# Mutating a minibinder against a pentapeptide repeat protein

The starting design is a 69-residue minibinder modelled against a pentapeptide repeat-containing protein from Streptomyces canus. It pairs two strands with the target's backbone, with a helix alongside. Every structure and outcome here is a computed prediction, untested by experiment.

Target: MRYAPAEPRPVPDRLPGTRVPGHTECLAHLADPDRAAYLAGLRPGADIDHRFTPFTHALLDALLDALRDPATGHPRLGSAWFEAATFERDAGFESATFKGDAWFRAATFERVAWFESATFECADRLGPLVCVGRVNLSGAVFGAPVTLSIAARRLECRRTRWSSTAEVRLRYATVDFSHAVFE

Starting binder: FKIEDFDFEIKISKDNYLRFKSKNSEPPSQVLMPKDTLEQLLKKAVSISPAFMKNDDGEPELWLEIKFK

Structure prediction before any mutation:
């Protein structure tokens, strides 16, 4: 007998990734010199647009490293547009600060989406997103009214802090809110 | 679409699990809240209710919604 774990649906049709400015390809498909030049031009707090982009684990790590705030040692993003992006294996957004939008609508995560200790300063929504495995928001901070819409096998929100109203919408999930603080 | 077009149930078991099932998906959607999570939510949530959201095909989906504050 098969039990019904979380069974989030992937994005059904793959569209081309959003082109990097000045190029005909998305970040994942740029030639290596062009990708390196794009990443070298990024600064902490930059707005980024990588909608529909297929991220390998290594590509995401490289992007977030290019956005590392030297004062904190952690990624700092302005508005981040990852609509319909796909994330291979684990996606490591640990301790990232999203100063603007954190747009993960229709994003698909293959394994674990790590948002542990991330800060969402102004985002008013996260999702609807699909994670085949686990979404870990433990220790995350939500600085504004927010709606989370998550289809995942497991949602962990331990020790989260919520500065304003929150709506959490779930499919296919086992959830954990231990030690969350709703201010 | 209307709420009567959807088949769902919300149950609290003898072991203090909340289970929300929706039968309008393939496979049927299920959300589980273990005892410790349910106890936290009963102290802090304003409401726990079904919510309709449209998928990318424009078809309605039934989700479990938890509101805080």
């Amino acid at each position: 007998m098969r039990y019904a774990p979380a069974e989030p649906r992937p994005v059904p049709d793959r569209l081309p990734g959003t082109r990097v400015p000045g190029h005909t390809e998305c970040l994942a498909h740029l030639a290596d010199p062009d990708r390196a030049a794009y990443l070298a031009g990024l600064r902490p707090g930059a707005d980024i647009d990588h909608r529909f982009t297929p991220f390998t684990h290594a590509l995401l790590d490289a992007l977030l490293d290019a956005l590392r705030d030297p004062a904190t040692g952690h990624p700092r993003l302005g508005s981040a547009w990852f609509e319909a992006a796909t994330f291979e294996r684990d996606a490591g957004f640990e301790s990232a600060t999203f100063k603007g939008d954190a747009w993960f609508r229709a994003a698909t995560f293959e394994r674990v989406a790590w948002f542990e200790s991330a800060t969402f300063e102004c985002a008013d929504r996260l999702g609807p997103l699909v994670c085949v495995g686990r979404v870990n928001l433990s220790g995350a901070v939500f600085g504004a009214p927010v709606t989370l819409s998550i289809a995942a096998r497991r949602l962990e929100c331990r020790r989260t802090r919520w500065s304003s109203t929150a709506e959490v919408r779930l499919r296919y999930a086992t959830v954990d809110f231990s030690h969350a603080v709703f201010e | 679409f209307k709420i009567e077009d959807f088949d769902f149930e919300i149950k609290i078991s003898k072991d203090n699990y909340l289970r929300f099932k929706s039968k309008n998906s393939e496979p049927p959607s299920q959300v589980l809240m273990p005892k410790d999570t349910l106890e936290q939510l009963l102290k802090k949530a304003v409401s726990i209710s079904p919510a309709f959201m449209k998928n990318d095909d424009g078809e309605p989906e039934l989700w479990l919604e938890i509101k805080f504050k």

Residues numbered above 100 are the target's, and the rest are the binder's. Binder strand 5 pairs with Ala166, Val168 and Leu170, and strand 3 with Tyr172, Ala173 and Val175. Trp63 packs across Pro128, Ser149, Ile150 and Arg169 to Arg171. Asp56, Glu61 and Glu65 form salt bridges with Arg105, Arg171 and Arg169, respectively.

Each step mutates the template, the best design so far, and is compared with it.

## Step 1: Q30E, F68I

Do Q30E and F68I leave predicted binding unchanged?

Prediction: Yes, roughly, so the template stays.

The pose shifts. Gln30 pairs with Tyr172 and Ala173, whereas Glu30 pairs with Ala173 and Val175 and hydrogen-bonds to Thr174. Ile68 keeps Phe182 but loses the ring's packing on Ala166, Val168 and Phe177. Gains and losses may cancel.

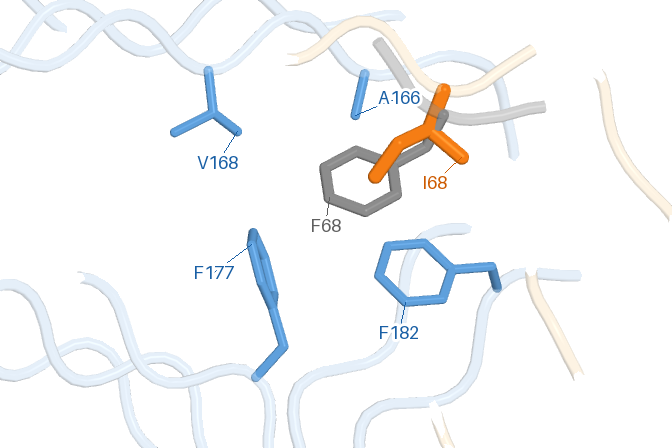
F68I near Ala166, Val168, Phe177 and Phe182, with the old side chain gray, the new one orange and target residues blue. These views use one predicted model apiece and draw its polar contacts as dashes; the text counts only contacts that most of the models share.

## Step 2: V31I, T37R, E65D

Do V31I, T37R and E65D make the modelled binder stick better?

Prediction: No, they make binding far worse.

No reliable pose emerges, so explanations are tentative. In the template, Val31 packs on Leu170 and Arg171, and Thr37 sits against Val175, where arginine may be too large. The shorter Asp65 may reach Arg169 poorly.

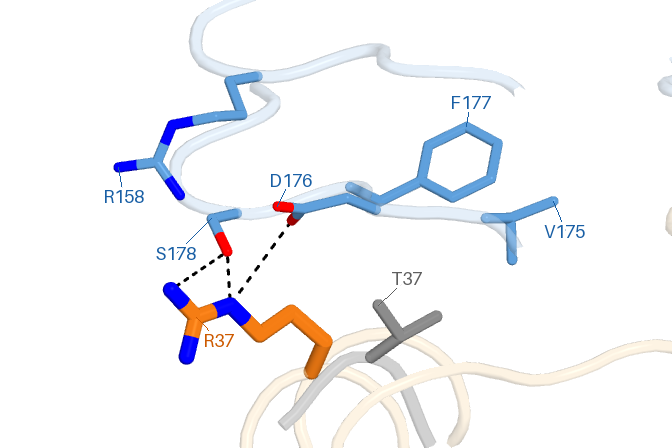
T37R near target Val175, Asp176 and Phe177.

## Step 3: P34L, I66R, F68H

Is the P34L, I66R, F68H variant predicted to bind more strongly?

Prediction: No, it appears to bind far more weakly.

Its placement is uncertain. Pro34's packing on Thr174 is at stake, and strand 5 acquires charged and polar groups near Val168, Phe177 and Phe182, plausibly a poor match for that hydrophobic surface.

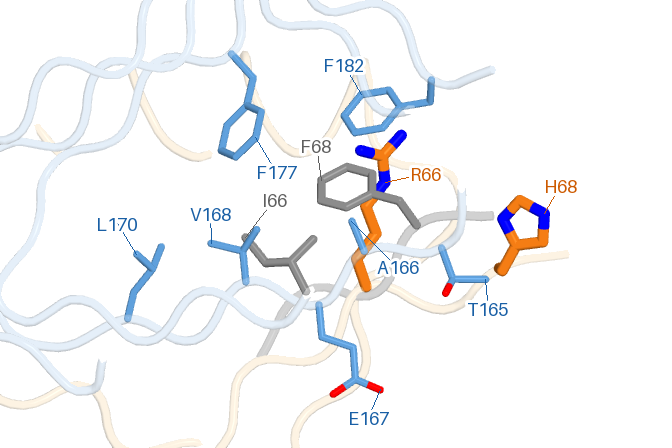
F68H and I66R overlaid on the template's pose, near Val168, Phe177 and Phe182.

## Step 4: P34L, L64V, E65K

Do P34L, L64V and E65K leave predicted binding unchanged?

Prediction: No, binding drops sharply.

The model cannot settle on a pose. Lys65 replaces Arg169's salt-bridge partner with a like charge, and Val64 alters the residue paired with Leu170. P34L recurs from step 3 but is never tried alone.

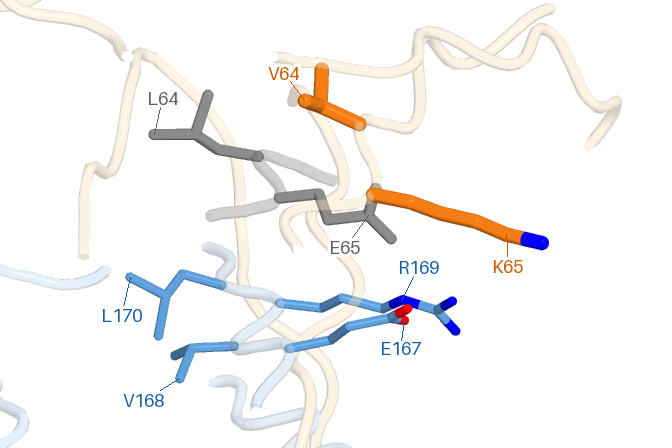
E65K and L64V overlaid on the template's pose, near Glu167, Arg169 and Leu170.

## Step 5: S25V, M53H, D56P

Do S25V, M53H and D56P help the modelled binder stick?

Prediction: No, they make binding worse.

No dependable pose results. Valine lacks the hydroxyl Ser25 can offer Arg171, proline cannot make Asp56's salt bridge to Arg105, and histidine may not reproduce Met53's packing on Pro128, Ser149 and Arg169.

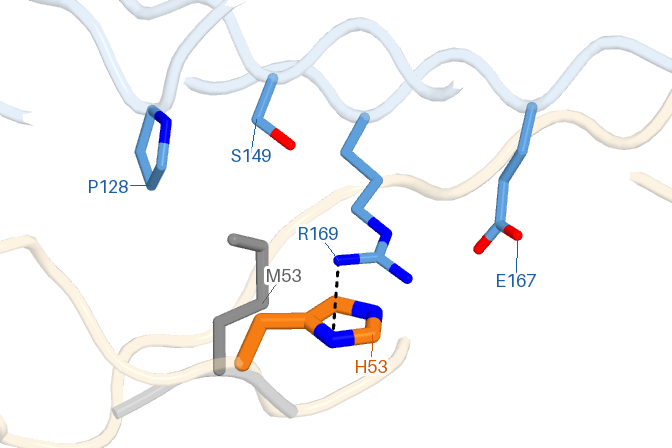
M53H near target Pro128, Ser149 and Arg169.

## Step 6: L32N, K67R, F68Y

Is the L32N, K67R, F68Y variant predicted to bind more strongly?

Prediction: No, it appears much weaker.

Its docking is unresolved. Asparagine favors strands less than leucine and may loosen the pairing with Ala173 and Val175. Tyr68 brings a hydroxyl to a hydrophobic patch, while Arg67 preserves the charge beside Glu167.

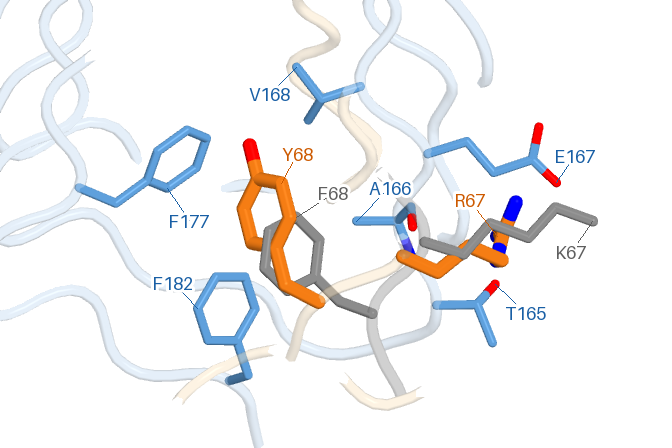
F68Y and K67R overlaid on the template's pose, near Glu167, Phe177 and Phe182.

## Step 7: E65V, F68I

Do E65V and F68I leave predicted binding unchanged?

Prediction: No, binding goes up, and this becomes the template.

Glu65 attracts Arg169 but lies near the negative Glu167. Val65 gives up the salt bridge, packs on both and favors strand structure. Ile68 packs on Ala166 and Phe182, and Gln40 gains a hydrogen bond to Ala180's backbone. Step 1 also includes F68I, which hints that valine matters here without isolating it.

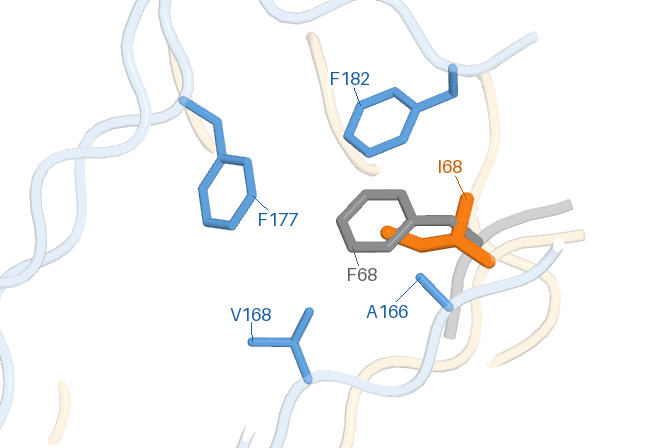
F68I near target Ala166, Val168, Phe177 and Phe182.

## Step 8: K44F, I66K

Do K44F and I66K make the modelled binder stick better?

Prediction: No, they make binding much worse.

No trustworthy pose is found. Phenylalanine's side chain cannot supply Lys44's hydrogen bond to Phe182's backbone. Lys66, like Arg66 earlier, puts a long charged chain near Val168, which may be costly.

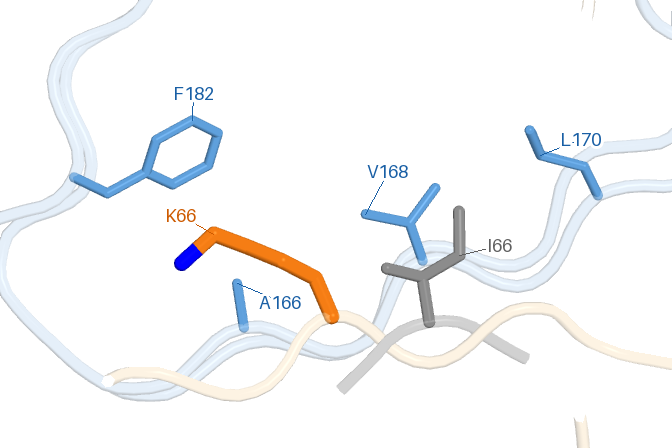
I66K near target Val168, Leu170 and Phe182.

## Step 9: P27A, V65L

Is the P27A, V65L variant predicted to bind more strongly?

Prediction: No, it appears far weaker.

The pose becomes uncertain. Alanine may loosen the loop where Pro27's backbone bonds to Tyr172. Leucine lacks valine's branching next to the backbone, so hydrophobicity alone may not suffice against Glu167 and Arg169.

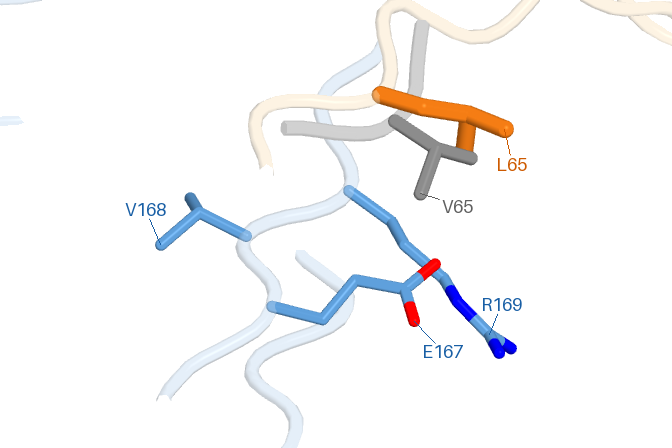
V65L near target Glu167, Val168 and Arg169.

## Step 10: L62V, L64I

Do L62V and L64I leave predicted binding unchanged?

Prediction: No, binding goes down.

Leu62 only grazes Arg171, while Val62 makes a backbone hydrogen bond to it. Ile64 retains the pairing with Leu170. These contacts do not explain the decline.

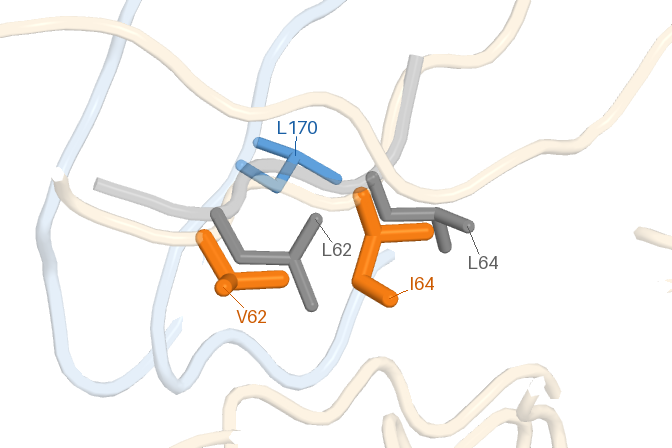
L64I and L62V near target Leu170.

## Step 11: S29R, L62F

Do S29R and L62F help the modelled binder stick?

Prediction: No, they make binding worse.

Arg29 packs on Tyr172 as serine does, but probably repels nearby Arg171. Phe62 gains a backbone bond to Arg171, yet the Gln30–Ala173 and Gln40–Ala180 hydrogen bonds disappear.

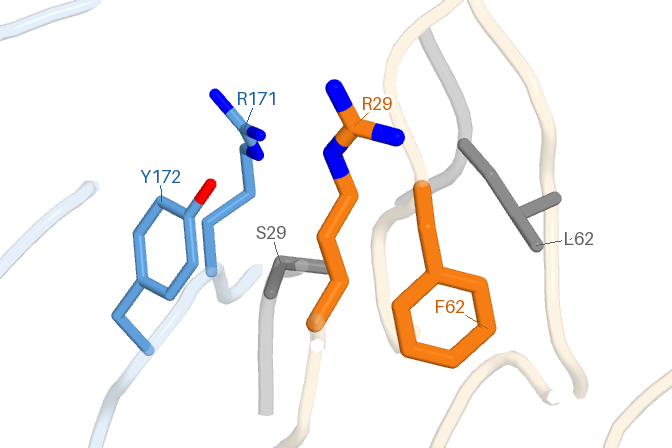
S29R and L62F near target Arg171 and Tyr172.

## Step 12: P27N, Q30S, D36E

Is the P27N, Q30S, D36E variant predicted to bind more strongly?

Prediction: Yes, it appears stronger and becomes the template.

The pose shifts. Where proline bonds only to Tyr172, Asn27 hydrogen-bonds to the backbones of Leu170 and Tyr172 and packs on Arg171. Ser30 pairs with Ala173 and Val175 and bonds to Thr174. Glu30 does likewise in step 1 without a net gain, so that shift alone may be insufficient. Asp36 brushes Ser178, while Glu36 makes no lasting contact.

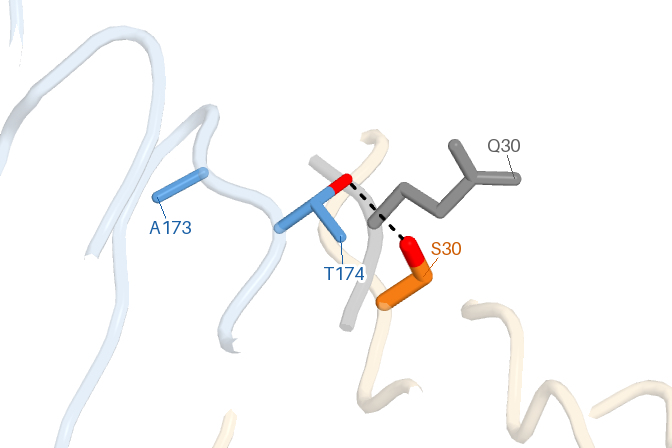
Q30S near target Ala173 and Thr174, with the old binder overlaid on the new pose.

## Step 13: L32F, T37V, A45E

Do L32F, T37V and A45E leave predicted binding unchanged?

Prediction: No, binding goes up, and all three are carried forward.

Val37 trades threonine's hydrogen bond to Phe177's backbone for packing on Phe177 and Phe182, plausibly suiting their rings. Glu36 now engages His179, and Gln40 packs on Val181. Phe32 keeps the shifted pairing with Val175 and Phe177 but loses leucine's packing on Thr174 and Asp176. Position 45 has no persistent target contact either way.

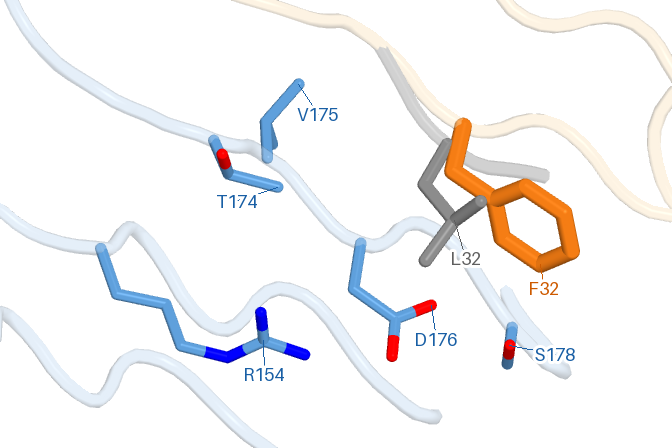
L32F near target Thr174, Val175 and Asp176.

## Step 14: P28K, K67R, I68V

Do P28K, K67R and I68V make the modelled binder stick better?

Prediction: No, they make binding worse.

Arg67 adds a salt bridge to Glu167, and Val68 keeps isoleucine's contacts. However, Lys28 loses proline's packing on Tyr172, Asn27 stops packing on Arg171, and Glu36 releases His179. These losses may outweigh the gains.

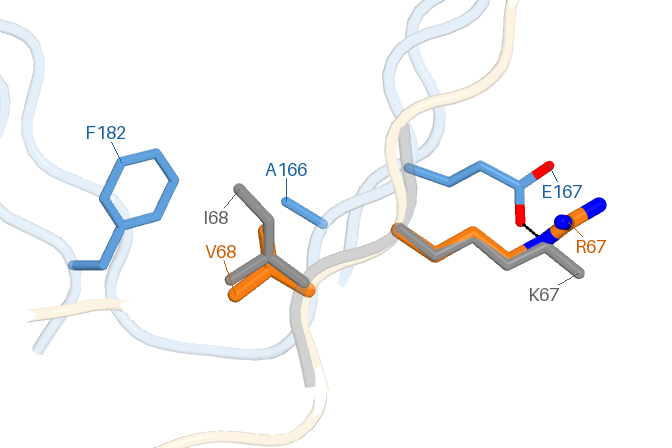
I68V and K67R near target Ala166, Glu167 and Phe182.

## Step 15: F32Y, I66T, K69R

Is the F32Y, I66T, K69R variant predicted to bind more strongly?

Prediction: Yes, it appears stronger, and the mutations are kept.

Tyr32 preserves the strand pairing. Thr66 loses isoleucine's packing on Val168 but still pairs with it, perhaps tolerated because it is compact, branched and uncharged. Arg69 packs on Thr165, which lysine hardly reaches. Glu26 gains a backbone bond to Arg171, and Glu61 a salt bridge. No single mutation can take the credit.

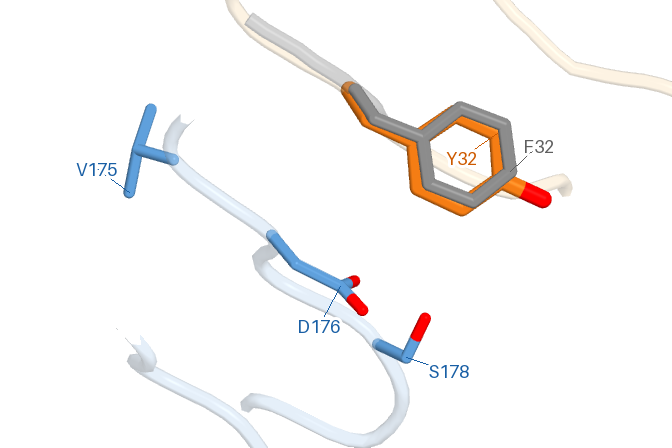
F32Y near target Val175, Asp176 and Ser178.

## What this target wants

The step 15 design is the best overall, predicted to bind far better than the start, with a confidently modelled interface.

Final binder: FKIEDFDFEIKISKDNYLRFKSKNSENPSSVYMPKEVLEQLLKKEVSISPAFMKNDDGEPELWLVTKIR

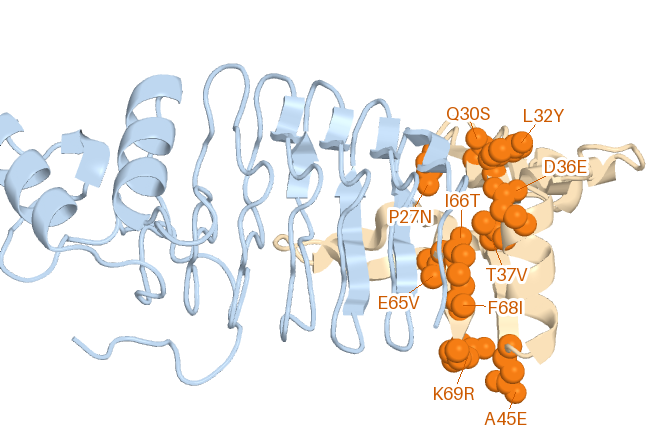
The final complex, with the target pale blue, the binder pale orange and side chains differing from the start as orange spheres.

The predictions favor backbone pairing on two fronts: binder positions 64, 66 and 68 with Leu170, Val168 and Ala166, and positions 30 and 32 with Ala173, Val175 and Phe177. They favor compact branched residues at 65 and 66, isoleucine at 68, leucine at 62 and 64, and an aromatic at 32.

Target Phe177 and Phe182 suit hydrophobic partners such as Val31, Met33, Val37 and Leu41. Around Arg171 and Tyr172, the favored loop combines hydrogen-bonding Asn27 with Pro28. Trp63's broad packing and the Asp56 and Glu61 salt bridges persist in the final design, while Glu36, Gln40 and Lys44 hydrogen-bond along the target's tail.

The predictions argue against positive charge at 28, 29, 37, 65 or 66, polar rings at 68, and leucine at 34 or 65. Because mutations always come in groups, each preference remains an inference.